Biochemist: The target is a DUF5659 domain-containing protein from an Ignavibacteriota bacterium: MIQQKQFYENKDFYLSAFLMASGLDLVEHRRQGPISVFRFIKNNELINLVDQYYTDSGWVKPMRYSTYIRTLKSILHNALSESKSENYYVKQNQKGNLSRG

The starting antibody Fv, numbered sequentially along each chain, is: VH: EVQLQESGPSLVKPSQTLSLTCSVTGDSITNIAWSWIRKFPGNKLEYMGYILLSGRTNYHPSLKSRISITRDTSKNQYYLQLNSVTTEDTATYYCARFNLDYWGQGTSVTVSS VL: DIVLTQSPATLSVTPGDSVSLSCRASQSVSDNLHWYQQKSHESPRLLIKYADELESGIPSRFSGSGSGTDFTLSINSVETEDFGMYFCQQNDNFPYTFGGGTKLEIK

Every structure and binding outcome here is a computed prediction, not a measurement.

The first variant combines VH I32W, L52N and L53Q with VL Y50Q. On the target, VH Ile32 rests against Glu28, VH Leu52 against Asp25 and Val27, and VH Leu53 against Leu26 through His29 and Ile75. VL Tyr50 grazes target Gln6 and Phe7. Is predicted binding stronger or weaker?

Structural biologist: Far weaker, with no reliable pose. Making two buried-looking leucines polar may cost hydrophobic packing, but the four swaps cannot be separated.

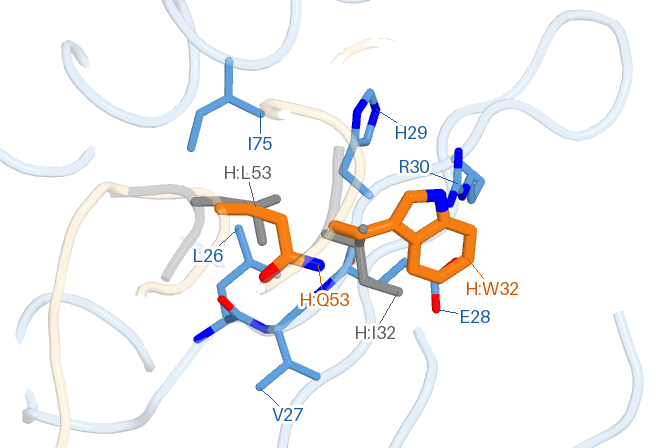
VH L53Q and I32W overlaid on the earlier pose near target Leu26 through Arg30 and Ile75, with old side chains gray, new ones orange and target residues blue. These views use one predicted model apiece and draw its polar contacts as dashes; the text counts only contacts that most of the models share.

Biochemist: VH Phe98 lies against target Phe7 and Val27, while VL Tyr50 skims target Gln6 and Phe7. Is the modelled effect of VH F98N with VL Y50F positive, negative or null?

Structural biologist: Strongly negative, and the binder's placement is uncertain. I suspect that small, polar asparagine covers that greasy patch poorly, though the VL swap may contribute.

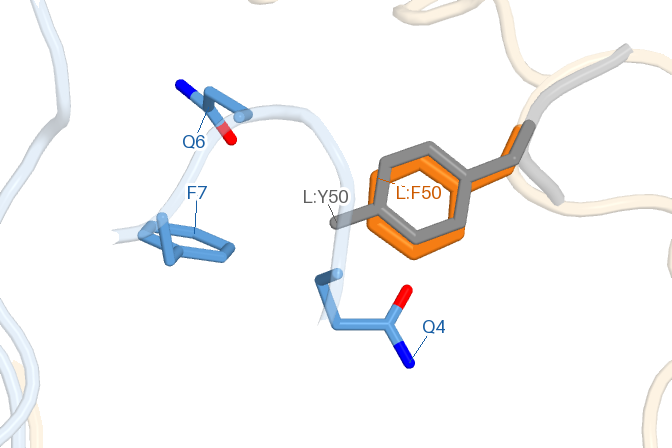
VL Y50F overlaid on the earlier pose beside target Gln4, Gln6 and Phe7.

Biochemist: Take VH S28G and L53A with VL Y50F and N91I. VH Ser28 brushes target Glu82, and VH Leu53 spans the target's Val27 strand and Ile75. VL Tyr50 grazes target Gln6, which VL Asn91 hydrogen-bonds. Should I expect binding to stay intact or change?

Structural biologist: Expect a large change for the worse, without a dependable pose. Alanine probably leaves a gap where leucine fits, and isoleucine cannot make side-chain hydrogen bonds.

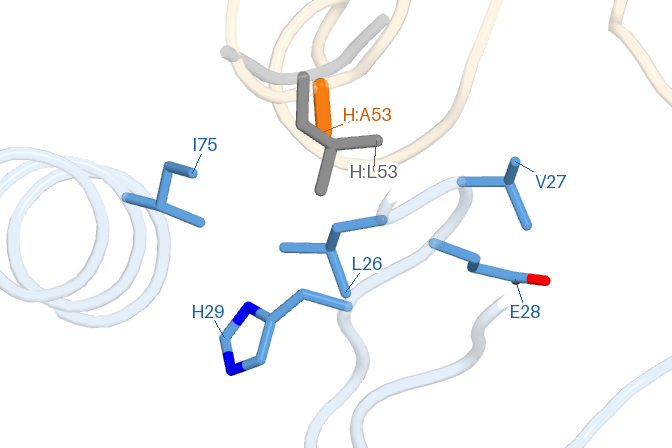
VH L53A overlaid on the earlier pose by target Leu26 through His29 and Ile75.

Biochemist: Evaluate VH N31S and L52A with VL D31E and N91S. VH Asn31 hydrogen-bonds target His29 and Glu82, and VH Leu52 touches target Asp25 and Val27. VL Asp31 salt-bridges target Lys5, and VL Asn91 bonds to target Gln6. Better binder, worse or equivalent?

Structural biologist: A better predicted binder, so all four swaps carry forward in the current lead. VH Ser31 keeps the backbone bond to target His29 but not the Glu82 bond, and VH Ala52 touches target Asp25. VL Glu31 adds packing to the salt bridge, and VL Ser91 still bonds to target Gln6.

Elsewhere, VH Leu53 and Arg56 gain bonds to the target backbone at Leu26 and Gly23, respectively. VH Asn58 loses its bond to target Asp25, and target Arg30 parts from both its salt-bridge partner VH Asp27 and the like-charged VH Arg97. Smaller side chains may let the VH loops settle closer.

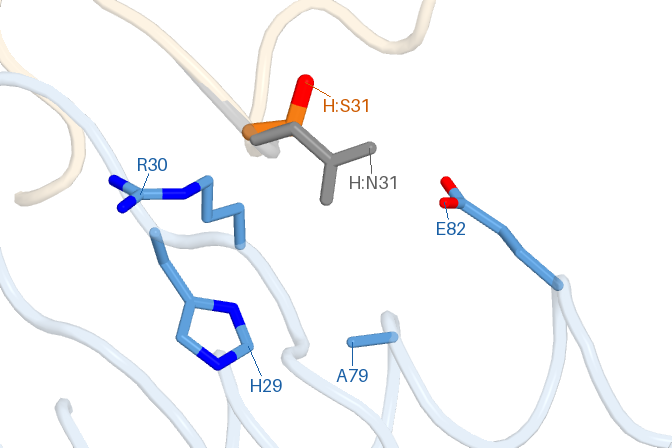
VH N31S near target His29, Arg30, Ala79 and Glu82.

Biochemist: Consider VH T30S, A52S, L53M and R56E. VH Thr30 skims the target helix around Asn78, VH Ala52 meets target Asp25, and VH Leu53 nestles between target strand and helix. VH Arg56 bonds to target Gly23, close to target Arg64. Does this raise, lower or preserve predicted binding?

Structural biologist: It lowers it sharply, leaving no trustworthy pose. Glutamate might suit target Arg64, but it could also repel nearby target Asp25.

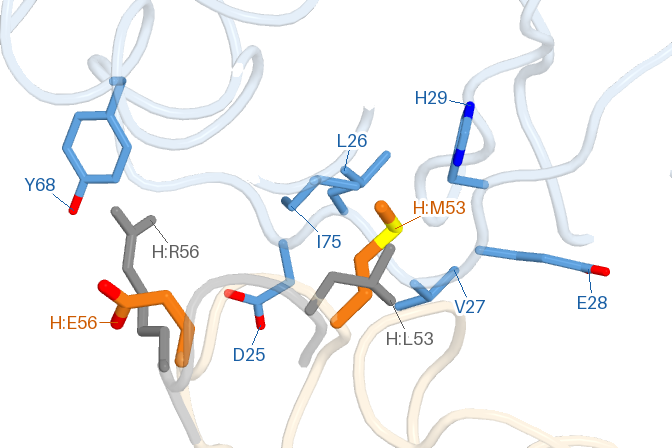
VH L53M and R56E overlaid on the earlier pose near target Asp25 through His29, Tyr68 and Ile75.

Biochemist: In VH, Ser31 bonds to target His29, Ala52 touches target Asp25, Ser54 grazes target Met20, Tyr68 and Thr71, and Arg56 bonds to target Gly23. Tag VH S31T, A52T, S54N and R56K: better, worse or tie?

Structural biologist: Worse, by prediction. Both threonines keep the old contacts, VH Asn54 leans on target Thr71, and VH Lys56 salt-bridges target Asp25. However, VH Leu53 loses its backbone bond to target Leu26, suggesting that the loop sits less well.

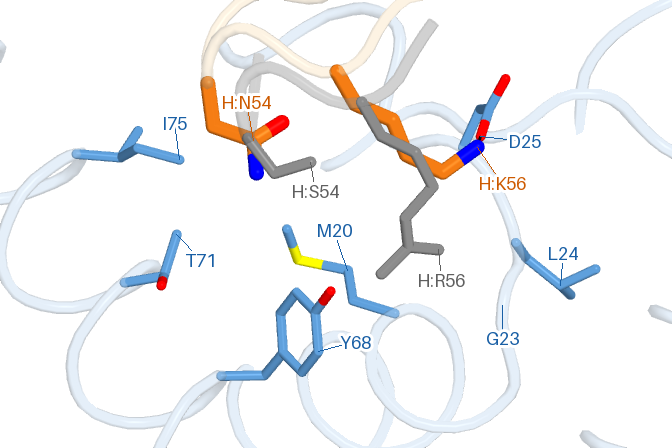
VH R56K and S54N among target Met20, Gly23, Asp25, Tyr68 and Thr71.

Biochemist: VH Leu53 has that backbone bond and its broad packing, while VH Asn58 only just reaches target Asp25. With VH L53M and N58D, is binding stronger or weaker?

Structural biologist: Far weaker in the prediction. VH Met53 reproduces leucine's contacts, but VH Asp58 puts a negative charge beside target Asp25. Repulsion is the likelier cause, although methionine is not cleared.

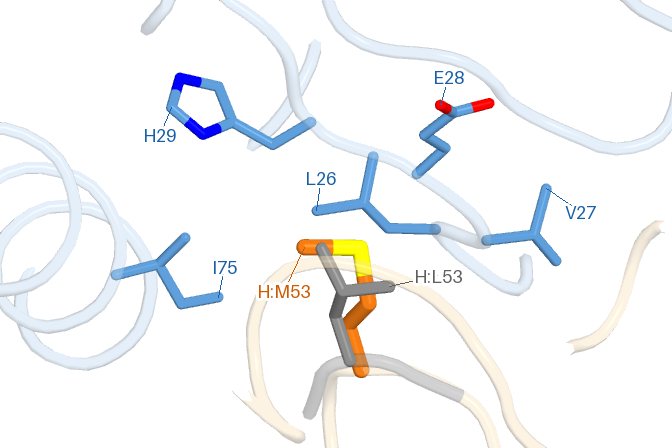
VH L53M against target Leu26 through His29 and Ile75.

Biochemist: Now VH S31N, L53I and R56P with VL Y96R. In that order, the old residues hydrogen-bond target His29, Leu26, Gly23 and Gln6. Is the effect on computed affinity positive, negative or null?

Structural biologist: Heavily negative, and no convincing complex emerges. Proline lacks arginine's reach and, together with beta-branched isoleucine, may distort the VH loop.

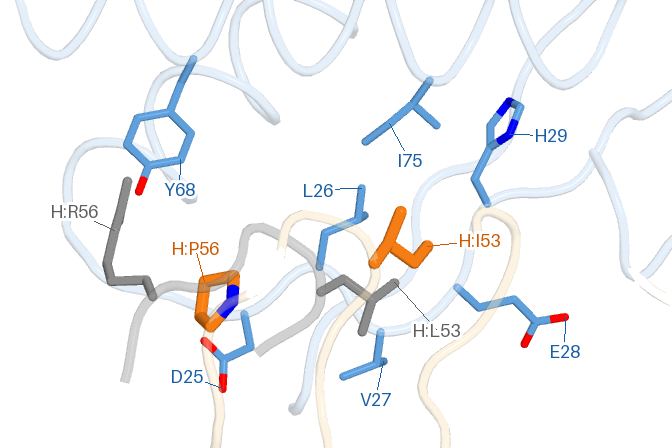
VH L53I and R56P near target Asp25 through His29, Tyr68 and Ile75.

Biochemist: VH Ser31 pairs with the backbone of target His29, and VL Tyr50 now hydrogen-bonds and rests against target Gln6. Should I expect VH S31Y with VL Y50R to leave binding intact?

Structural biologist: Expect it to worsen. VH Tyr31 keeps the backbone bond, but VL Arg50 finds no stable partner. The pose shifts, with VL Ser91 gaining a backbone bond to target Gln6 and VH Phe98 leaving target Ile41. Either added bulk in VH or the lost VL ring could be responsible.

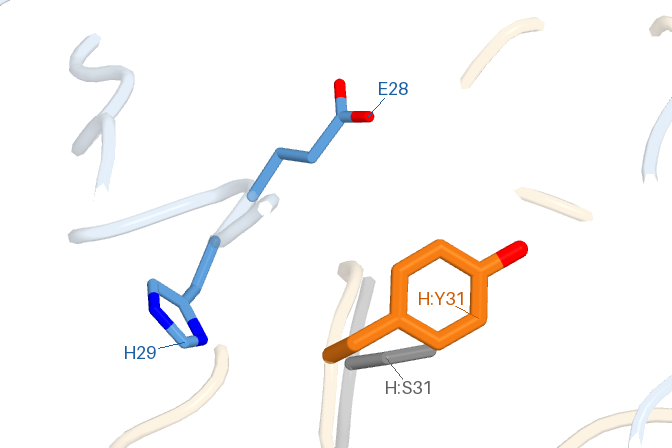
VH S31Y by target Glu28 and His29, with the old binder overlaid on the new pose.

Biochemist: Evaluate VH S31H and N99R with VL N32W and Y96M. VH Ser31 bonds to target His29, VH Asn99 brushes target Phe7, Glu28 and Arg39, and both VL residues contact target Gln6. Better binder, worse or equivalent?

Structural biologist: A much worse predicted binder, in a different pose. On the target, VH His31 now meets Ile75, VH Arg99 meets Glu28, VL Trp32 meets Glu9 and Arg39, and VL Met96 meets Phe7. The larger side chains may not fit the original arrangement.

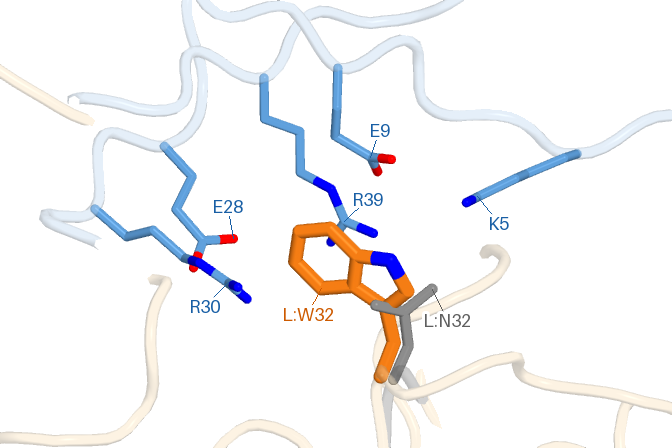
VL N32W near target Lys5, Glu9 and Arg39, with the old binder overlaid on the new pose.

Biochemist: Consider VH A52S and N58R with VL E31D and N93D. VH Ala52 touches target Asp25 and VH Asn58 grazes it. VL Glu31 salt-bridges target Lys5, while VL Asn93 has no consistent contact. Is binding raised, lowered or preserved?

Structural biologist: Roughly preserved, as modelled, so the current lead stays. VH Ser52 still touches target Asp25, the shorter VL Asp31 scarcely reaches target Lys5, and the other two have no steady partner. The effects may be small or may cancel.

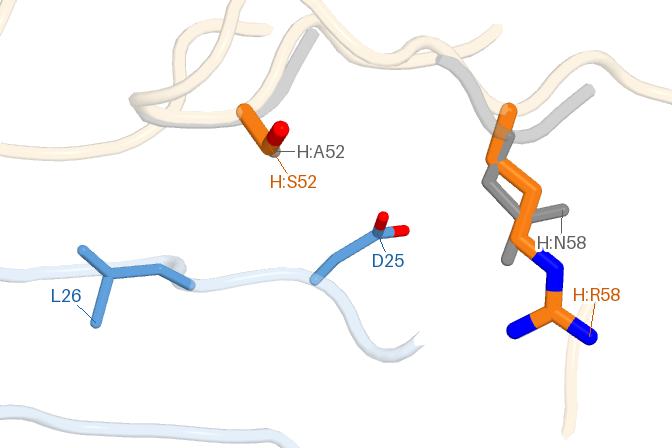
VH A52S and N58R beside target Asp25 and Leu26.

Biochemist: VH Ser31 and Ile32 contact target His29 and Glu28, respectively, and VL Tyr50 and Tyr96 both hydrogen-bond target Gln6. Tag VH S31I and I32F with VL Y50R and Y96G: better, worse or tie?

Structural biologist: Predicted worse. The new VH residues keep those contacts, but both tyrosine bonds disappear, as does one from VH Ser28 to target Glu82. VL Arg50 merely skims target Ile2 and Lys5. A looser hold on target Gln6 is a plausible cause.

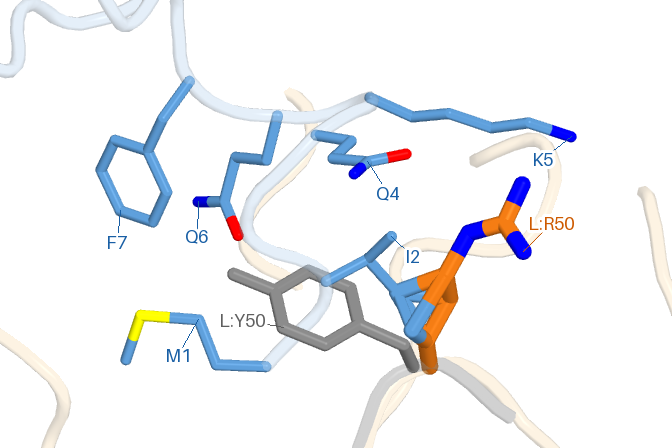
VL Y50R near target Ile2, Lys5, Gln6 and Phe7.

Biochemist: VH Phe98 covers target Phe7, Val27 and Ile41, and VL Ser91 hydrogen-bonds target Gln6. Is binding stronger or weaker with VH F98W and VL S91N?

Structural biologist: Weaker, as computed. VH Trp98 keeps target Val27 and Ile41 but loses Phe7, while VL Asn91 touches target Gln6 without bonding. The bigger ring may fit less well, though the missing bond could matter too.

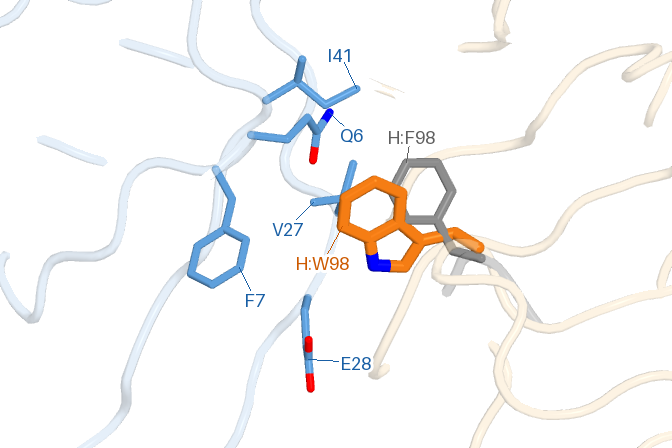
VH F98W among target Phe7, Val27 and Ile41.

Biochemist: VH Ile29 makes no lasting target contact, and VH Asn58 brushes target Asp25. Is the predicted effect of VH I29L and N58K positive, negative or null?

Structural biologist: Positive, and both swaps join the current lead. The contacts do not readily explain it: VH Leu29 has no steady partner, VH Lys58 only grazes target Asp25, and VH Arg56 loses its bond to target Gly23. Favorable charge near Asp25 or a subtly reshaped loop might help.

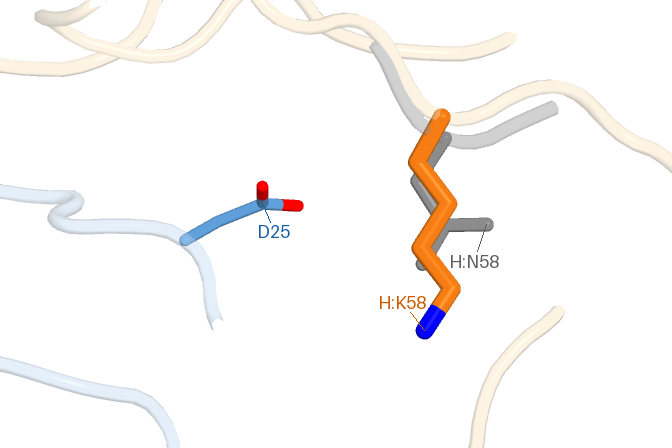
VH N58K beside target Asp25.

Biochemist: Take VH I32D and S54K with VL S30G and S91Y. VH Ile32 rests on target Glu28, and VH Ser54 skims target Met20 and the Tyr68 helix. VL Ser30 has no regular partner, and VL Ser91 bonds to target Gln6. Should I expect binding to hold or change?

Structural biologist: Expect it to fall steeply, with no credible pose. Aspartate could repel target Glu28, and tyrosine could crowd target Gln6.

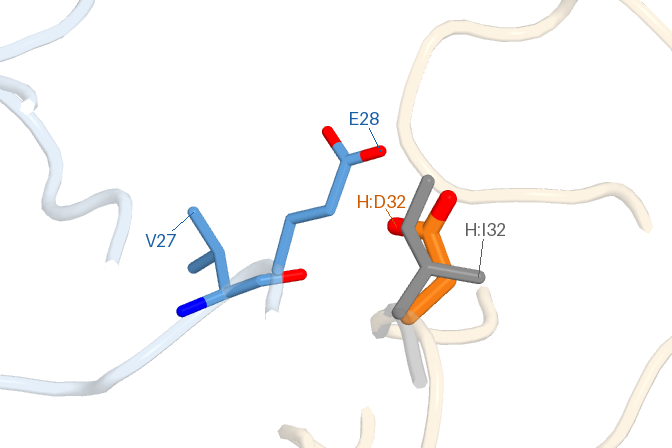
VH I32D overlaid on the earlier pose by target Val27 and Glu28.

Biochemist: Evaluate VH S28M, L53N and F98L with VL N32P. VH Ser28 bonds to target Glu82, VH Leu53 and Phe98 cover the patches around target Val27, and VL Asn32 lies against target Lys5 and Gln6. Better binder, worse or equivalent?

Structural biologist: A far worse predicted binder, which cannot be placed reliably. Disturbing both hydrophobic contacts at once is a likely reason, though the other swaps may add to it.

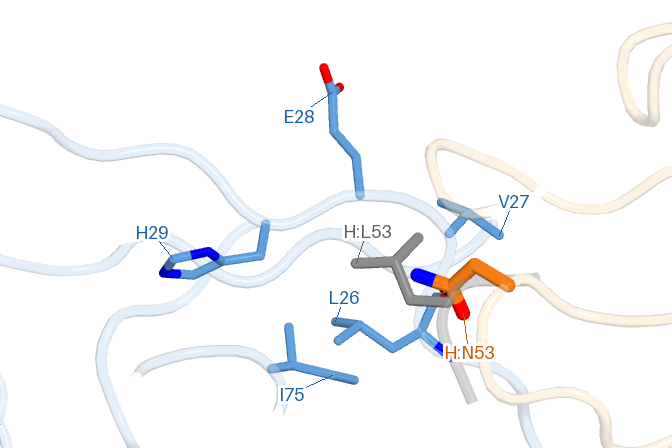
VH L53N near target Leu26 through His29 and Ile75.

Biochemist: Consider VH A33G and Y50S. VH Ala33 touches target Val27 and pairs with its backbone. VH Tyr50 hydrogen-bonds target Asp25 and lies against it and Ile41. Is binding raised, lowered or preserved?

Structural biologist: Greatly lowered in the prediction. VH Gly33 hardly reaches target Val27, VH Ser50 loses steady contact, and VH Ala52, Leu53 and Arg56 all shed interactions. Target Arg30 again meets VH Asp27 and Arg97, and VL Tyr50 settles on target Phe7. Trimming these side chains seems to unseat the neighboring loop.

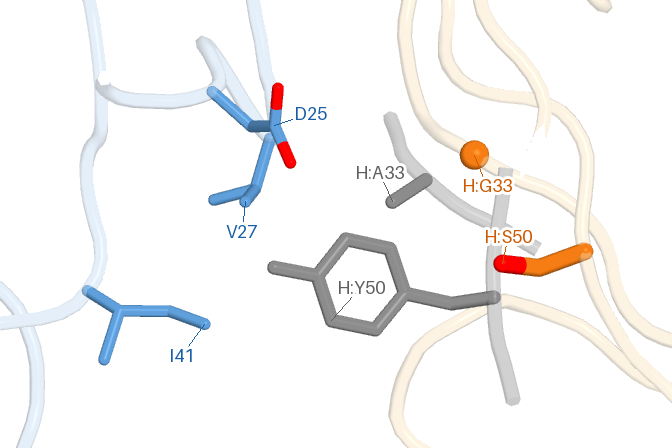
VH Y50S and A33G near target Asp25, Val27 and Ile41.

Biochemist: Which design comes out best overall?

Structural biologist: The one carrying VH I29L, N31S, L52A and N58K with VL D31E and N91S. It has a confidently modelled interface and is predicted to bind better than the start: VH: EVQLQESGPSLVKPSQTLSLTCSVTGDSLTSIAWSWIRKFPGNKLEYMGYIALSGRTKYHPSLKSRISITRDTSKNQYYLQLNSVTTEDTATYYCARFNLDYWGQGTSVTVSS VL: DIVLTQSPATLSVTPGDSVSLSCRASQSVSENLHWYQQKSHESPRLLIKYADELESGIPSRFSGSGSGTDFTLSINSVETEDFGMYFCQQSDNFPYTFGGGTKLEIK

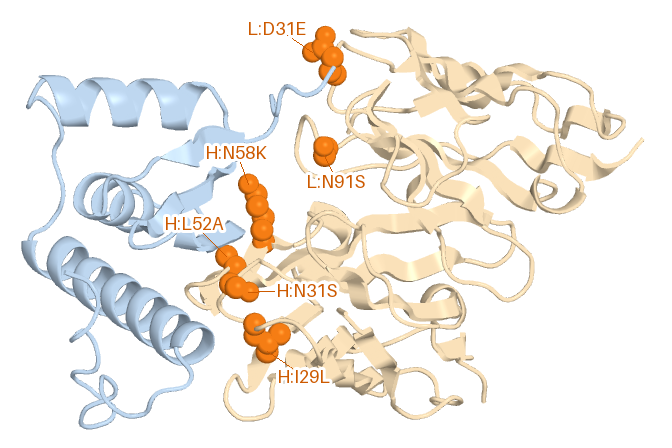
The final complex, with the target pale blue, the binder pale orange and side chains that differ from the start as orange spheres.

Biochemist: What does this target want from a binder?

Structural biologist: The swaps come in groups, so single-position preferences are inferences. The predictions favor backbone pairing from VH Ser31, Ala33 and Leu53 to target His29, Val27 and Leu26, respectively, with a small residue at VH 52. They favor hydrophobic support from VH Leu53, reaching target Ile75, and VH Phe98, covering target Phe7, Val27 and Ile41.

Around target Asp25, they favor a hydrogen bond from VH Tyr50, a salt bridge from VH Arg56 and perhaps the charge of VH Lys58. Target Lys5 suits VL Glu31, and target Gln6 suits hydrogen-bonding partners such as VL Tyr50 and Ser91.

They disfavor acidic residues near target Asp25 or Glu28, small or polar replacements for VH Leu53 and Phe98, trimming VH Ala33 and Tyr50 together, and stripping the hydrogen bonds from target Gln6.